Variants of a minibinder against a Metallosphaera DUF2299 domain-containing protein

Target sequence: MNDSEKVLDDKLRGWLGDLGLKVWTPAGAKEHLHLSSTPQQGGPVIDVIRPTNLTPFYIVGMGIGIHQSHQDSLRKMSTSERKSFINEIKYFLLEMELDVAFFPLNQEIPQVINVSKIVMMNGLKANKFLEAYYAVKNGGAYVLMRFAESFGNQAEKVDTKYG

Starting binder, 93 residues: MEEIIKSASTAFGLAANIFLIYLVSNKSSGNEKLDPKYLAKLKKKIDEFVELLAMMKPSEKEIKEYLEDAREIIDNEELFERLEEKMEEVLKR

The site on the DUF2299 protein spanned strands carrying Phe57, Asp99, Phe103 and Ile118, their neighbouring loops, and a helix carrying Lys90, Tyr91, Leu94 and Glu95. The binder lay across it with its first two helices. All structures and binding outcomes here were computed predictions, and none was measured. Each variant was made from the best design so far, called the baseline, and compared with it.

Variant 1. With binder Ser28 to Thr and Asp35 to Asn, the design was predicted to be about as good a binder as the baseline. Both positions lay in a loop. The first gave up a faint contact with target Lys90, while the second began to graze target Tyr91. Such marginal contacts probably mattered little, and neither replacement was kept.

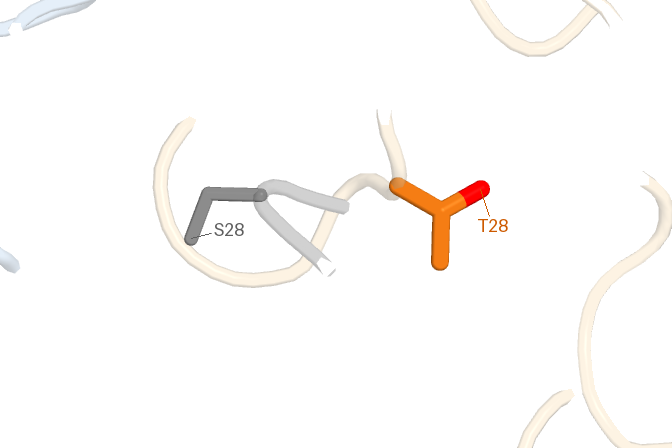
Ser28 to Thr, with the old binder laid onto the new pose, the old side chain gray and the new orange; target residues, elsewhere blue, were too distant to draw. Throughout, dashed lines are the polar contacts of just the one model drawn; the description keeps to bonds found in a majority of the models.

Variant 2. With Leu14 to Met and Ala15 to Gly, the modelled binder held the target about as firmly. In helix 1, Met14 settled against target Thr52, which leucine had only brushed, while Gly15 lost most of alanine's packing on target Phe57. Contacts with target Val100 and Glu95 also thinned. Gains and losses may have cancelled, and the baseline stood.

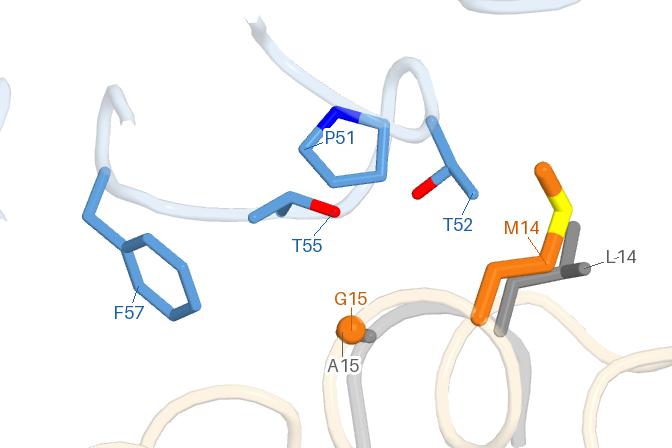
Leu14 to Met and Ala15 to Gly, with target Pro51, Thr52, Thr55 and Phe57.

Variant 3. The Tyr38 to Arg variant was predicted to bind worse and was dropped. From binder helix 2, the tyrosine had rested against target Lys90, Tyr91 and Leu94. The variant could not be placed reliably, so its contacts were unknown. Losing a broad ring and adding positive charge near the target lysine were both plausible causes.

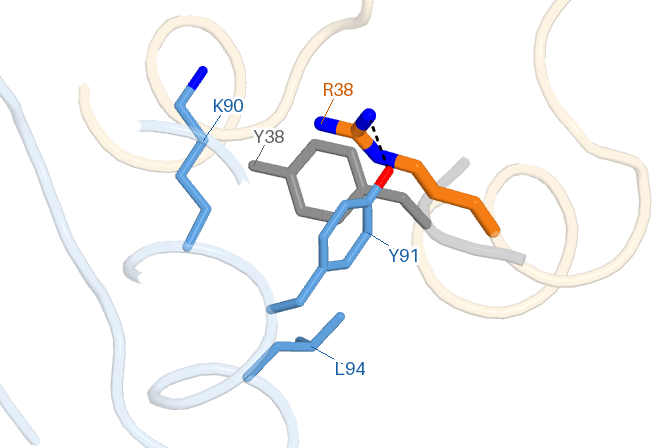
Tyr38 to Arg, with target Lys90, Tyr91 and Leu94.

Variant 4. With Ile21 to Tyr in place, computed binding was about the same as for the baseline. Either side chain reached from helix 1 to target Phe103 and Leu105. Elsewhere, binder Ile4 gained packing on target Phe103 and binder Leu14 on target Pro51, while binder Lys41 lost its packing on target Glu95. The patch seemed to accept a ring without rewarding it, and isoleucine stayed.

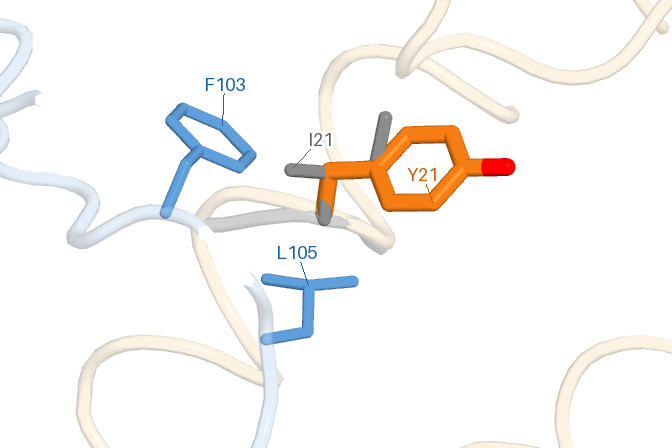
Ile21 to Tyr, with target Phe103 and Leu105.

Variant 5. The Ala11 to Thr variant was, by prediction, about as good a binder as the baseline. Like alanine, threonine at this helix 1 position lay against target loop residues Thr52 and Leu54. Its extra bulk and hydroxyl found no new partner, and it was not kept.

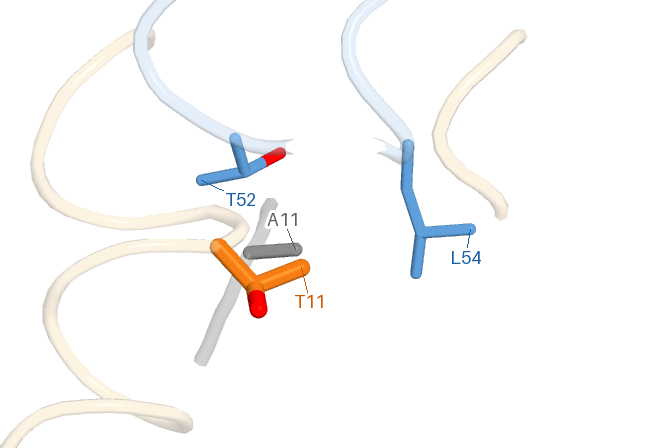
Ala11 to Thr, with target Thr52 and Leu54.

Variant 6. With Val24 to Leu, the binder was expected to hold the target about as firmly. Valine, late in helix 1, had just reached target Asn106, whereas the longer leucine packed against it and target Leu105. Packing on target Val100 and Glu95 was lost elsewhere, perhaps offsetting this. Valine remained.

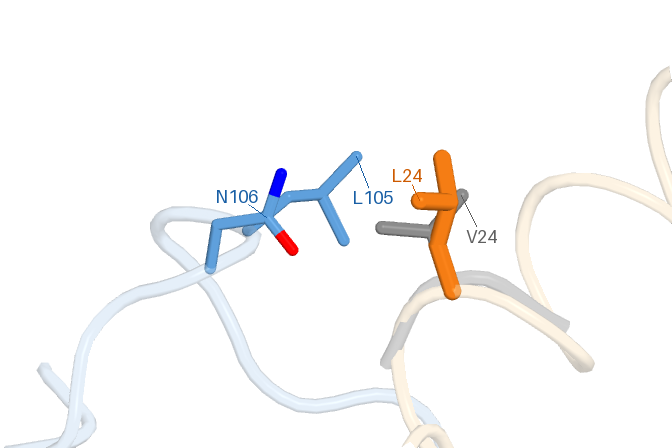
Val24 to Leu, with target Leu105 and Asn106.

Variant 7. The variant combining Lys6 to Phe and Ser25 to Asn bound worse in the prediction and was discarded. Binder Lys6, in a loop, had no lasting contact. Ser25, in helix 1, had sat against target Ala101 and hydrogen-bonded to the backbone of target Phe102. Asparagine may have been too large for that close approach, but no dependable complex emerged, and neither replacement was tried alone.

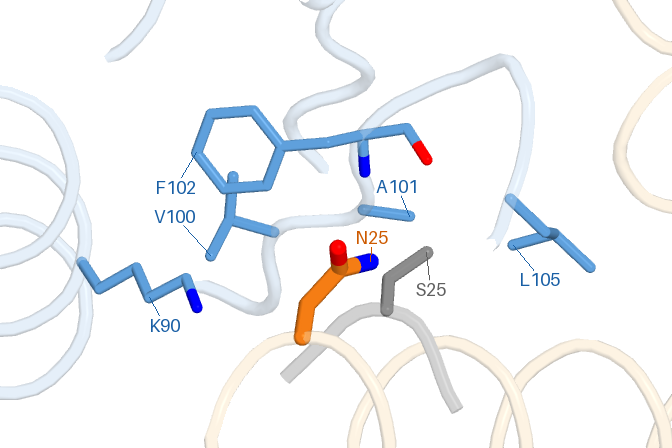
Ser25 to Asn, with target Lys90, Val100, Ala101, Phe102 and Leu105.

Variant 8. With Met56 to Lys in place, predicted binding was weaker than for the baseline. The helix 2 methionine had covered target Pro56, and the variant's position on the target was uncertain. Lysine is similarly long and flexible, but its charged tip probably suited the nonpolar proline ring poorly. Methionine was retained.

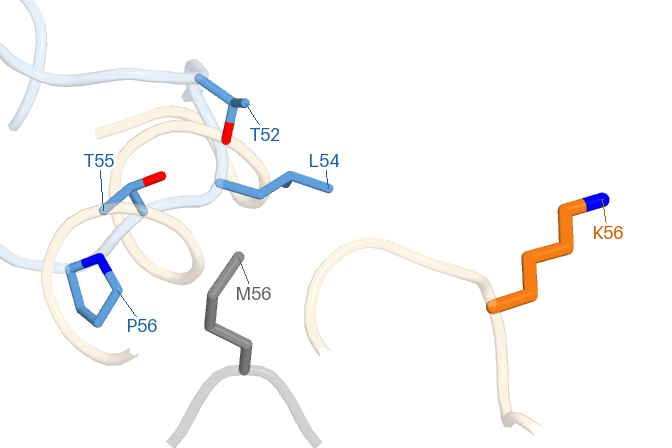
Met56 to Lys, laid onto the earlier design's pose, with target Thr52, Leu54, Thr55 and Pro56.

Variant 9. The Lys45 to Gly variant was computed to be a worse binder than the baseline and was set aside. Binder Lys45 had formed a salt bridge with target Asp99. Glycine cannot make that pair and also tends to destabilize helices, here helix 2. Either effect could have contributed, and the variant's modelled placement was too doubtful to interpret.

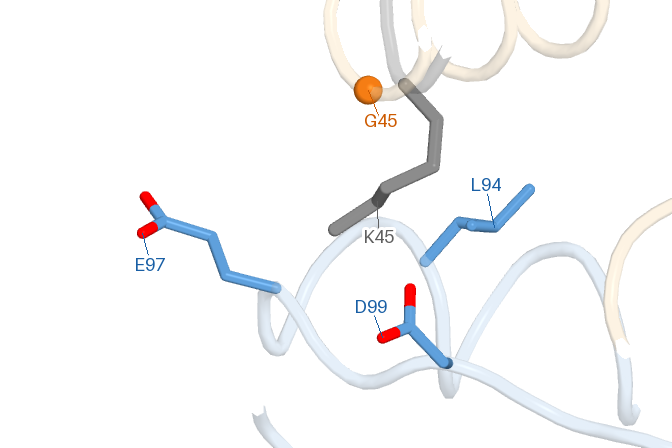
Lys45 to Gly, with target Leu94, Glu97 and Asp99.

Variant 10. With Phe49 to Tyr, the binder was predicted to hold the target far more firmly. The helix 2 phenylalanine had leaned on target Ile118, while tyrosine lay against target Asp99 and hydrogen-bonded to it. Binder Phe19 gained packing on target Phe57 and Ile118, and binder Leu14 on target Pro51, although binder Tyr22 and Asn26 lost their respective packing and hydrogen bond with target Val100. The added hydroxyl probably gave the carboxylate a good partner at the edge of a hydrophobic patch. This became the baseline.

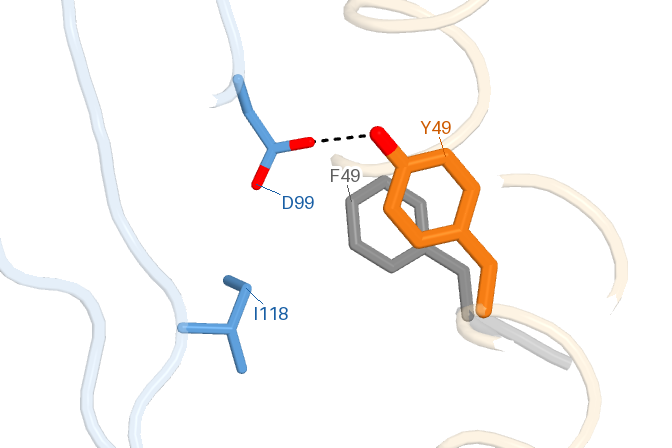
Phe49 to Tyr, with target Asp99 and Ile118.

Variant 11. The Tyr49 to Arg variant bound far worse, as modelled. Arginine formed a salt bridge with target Asp99 and packed against target Ile118, but the binder shifted. Its Phe19 left target Phe57 and Ile118, and its Tyr22 left target Ala101. Pairing with the aspartate was apparently not enough, and the rigid ring may have helped seat the helices. Tyrosine stayed.

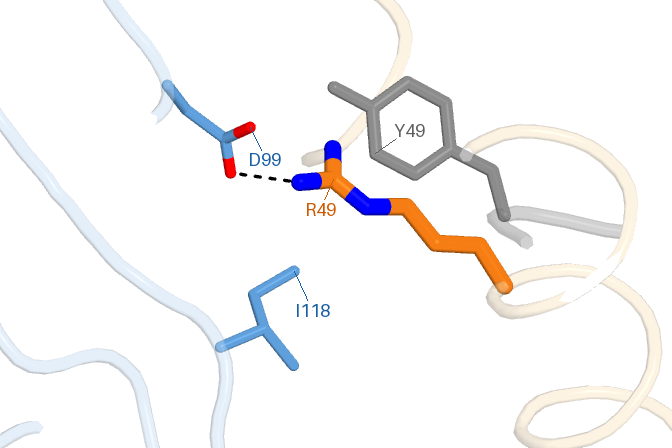
Tyr49 to Arg, with target Asp99 and Ile118.

Variant 12. With Lys27 to Gln in place, predicted binding was stronger than for the baseline. The backbone of this binder loop residue had hydrogen-bonded to target Lys90, which glutamine only skimmed, so the contacts did not explain the gain. Less repulsion between nearby lysines was one possibility. The replacement was carried forward.

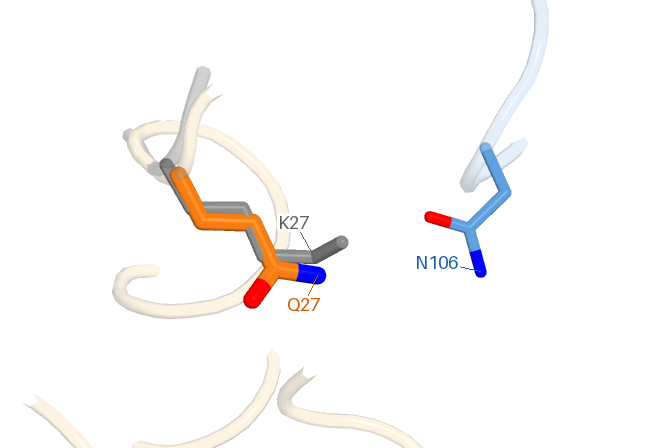
Lys27 to Gln, with target Asn106.

Variant 13. The variant with Leu14 to Lys and Ile74 to Leu was a better predicted binder than the baseline. In helix 1, Lys14 packed against target Thr52, where leucine had lightly touched target Pro51 and Thr52. Binder Ile4 and Ile5 also came to rest on target Leu105. Binder loop position 74 had no persistent contact before or after, but could have acted through the fold. Neither replacement could be credited alone, and both entered the baseline.

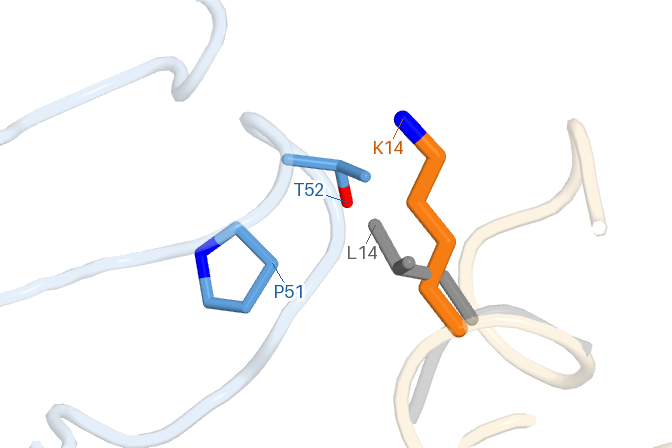
Leu14 to Lys, with target Pro51 and Thr52.

Variant 14. With Lys45 to Arg, the modelled binder held the target about as firmly. Arginine preserved the salt bridge to target Asp99 but gave up lysine's packing on target Leu94. Binder Tyr49, which by now also rested on target Ile118, lost that contact. The charge pair seemed to matter more than either packing contact. Lysine was kept.

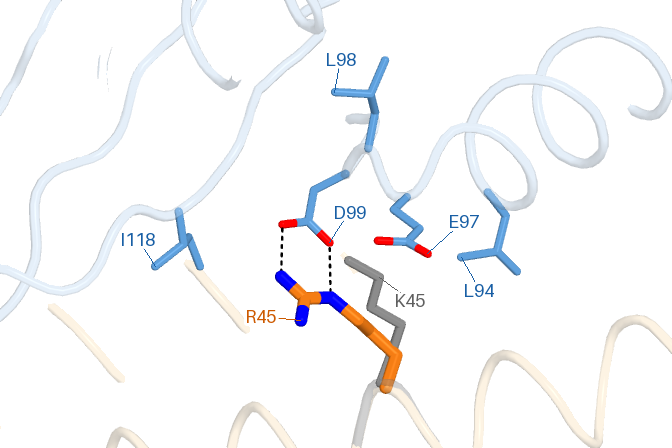
Lys45 to Arg, with target Leu94, Glu97, Leu98, Asp99 and Ile118.

Variant 15. The variant with Lys45 to Leu and Leu52 to Ala, both in helix 2, was expected to bind worse and was dropped. Binder Leu45 still met target Leu94 but could not pair with target Asp99. Binder Ala52 kept target Phe57 and Met120 but fell short of target Ile118, which binder Tyr49 also left. Harm from the missing salt bridge would fit the glycine and arginine results at position 45, although the smaller side chain at 52 could also have been responsible.

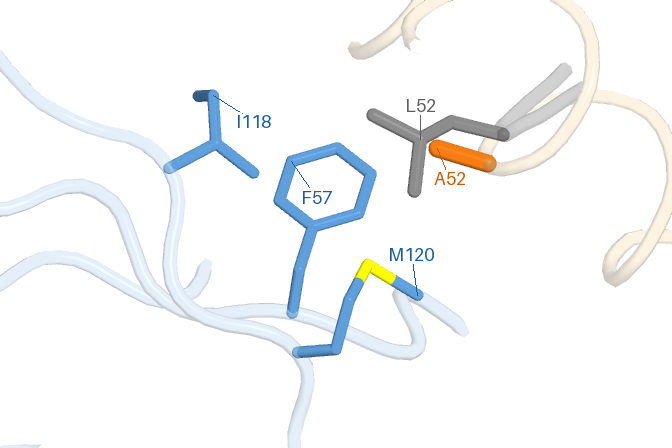
Leu52 to Ala, with target Phe57, Ile118 and Met120.

Variant 16. With Asn26 to Asp in place, computed binding was about the same as for the baseline. At the end of helix 1, asparagine had grazed target Lys90 and Val100. Aspartate made a backbone hydrogen bond to that lysine, but no salt bridge. Binder Tyr22 gained packing on target Ser116, while binder Tyr49 lost target Ile118. The exchange appeared even, and asparagine stayed.

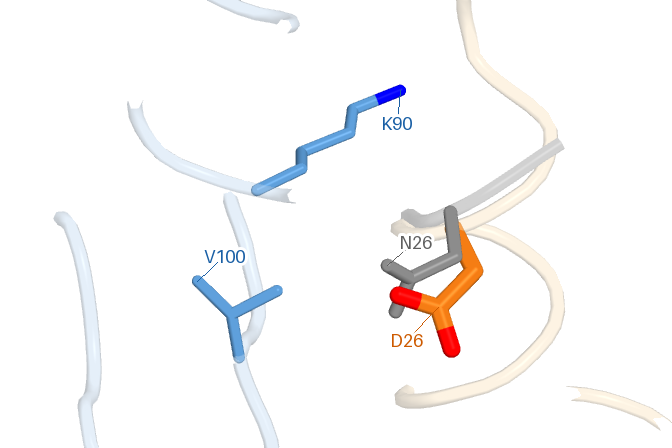
Asn26 to Asp, with target Lys90 and Val100.

Variant 17. The Ile21 to Val variant was predicted to be about as good a binder as the baseline and was not adopted. Valine still reached target Phe103 and Leu105, as isoleucine and tyrosine had, suggesting that this hydrophobic contact depended little on size.

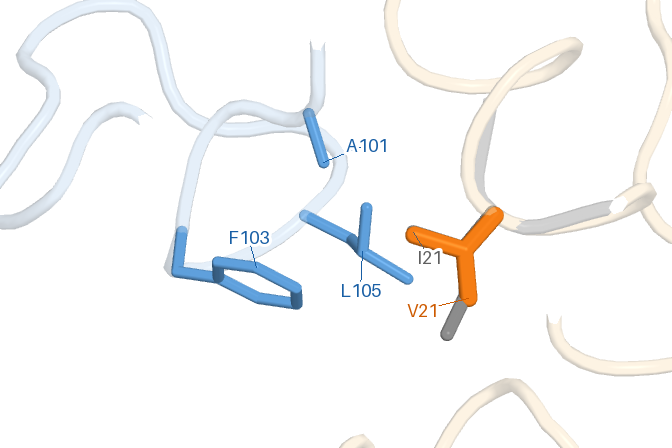
Ile21 to Val, with target Ala101, Phe103 and Leu105.

The best design overall was variant 13, carrying Phe49 to Tyr, Lys27 to Gln, Leu14 to Lys and Ile74 to Leu. It was predicted to bind far better than the start, and its interface was modelled with confidence.

Final sequence: MEEIIKSASTAFGKAANIFLIYLVSNQSSGNEKLDPKYLAKLKKKIDEYVELLAMMKPSEKEIKEYLEDAREILDNEELFERLEEKMEEVLKR

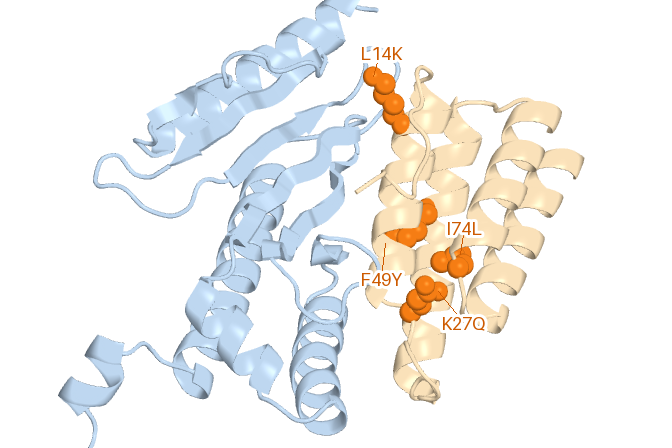
The whole final complex, with the target pale blue, the binder pale orange and the side chains that differ from the start as orange spheres.

The predictions favored a binder that met target Asp99 with both a tyrosine at position 49 and a positive side chain, lysine or arginine, at 45. Hydrophobic packing surrounded this pairing in the best design: binder Phe19 and Leu52 on target Phe57 and Ile118, binder Met56 on target Pro56 and Phe57, and binder Tyr38 on the target helix at Lys90, Tyr91 and Leu94. Glutamine was favored over lysine at binder position 27. Support for a small serine at 25, against the target backbone, and for lysine at 14 with leucine at 74 came only from paired replacements.

Binder positions 11, 21, 24 and 26 tolerated the replacements tried, with no predicted gain. The predictions weighed against arginine at 38 and especially at 49, lysine at 56, glycine at 45, and removing the charge at 45 while shortening the side chain at 52.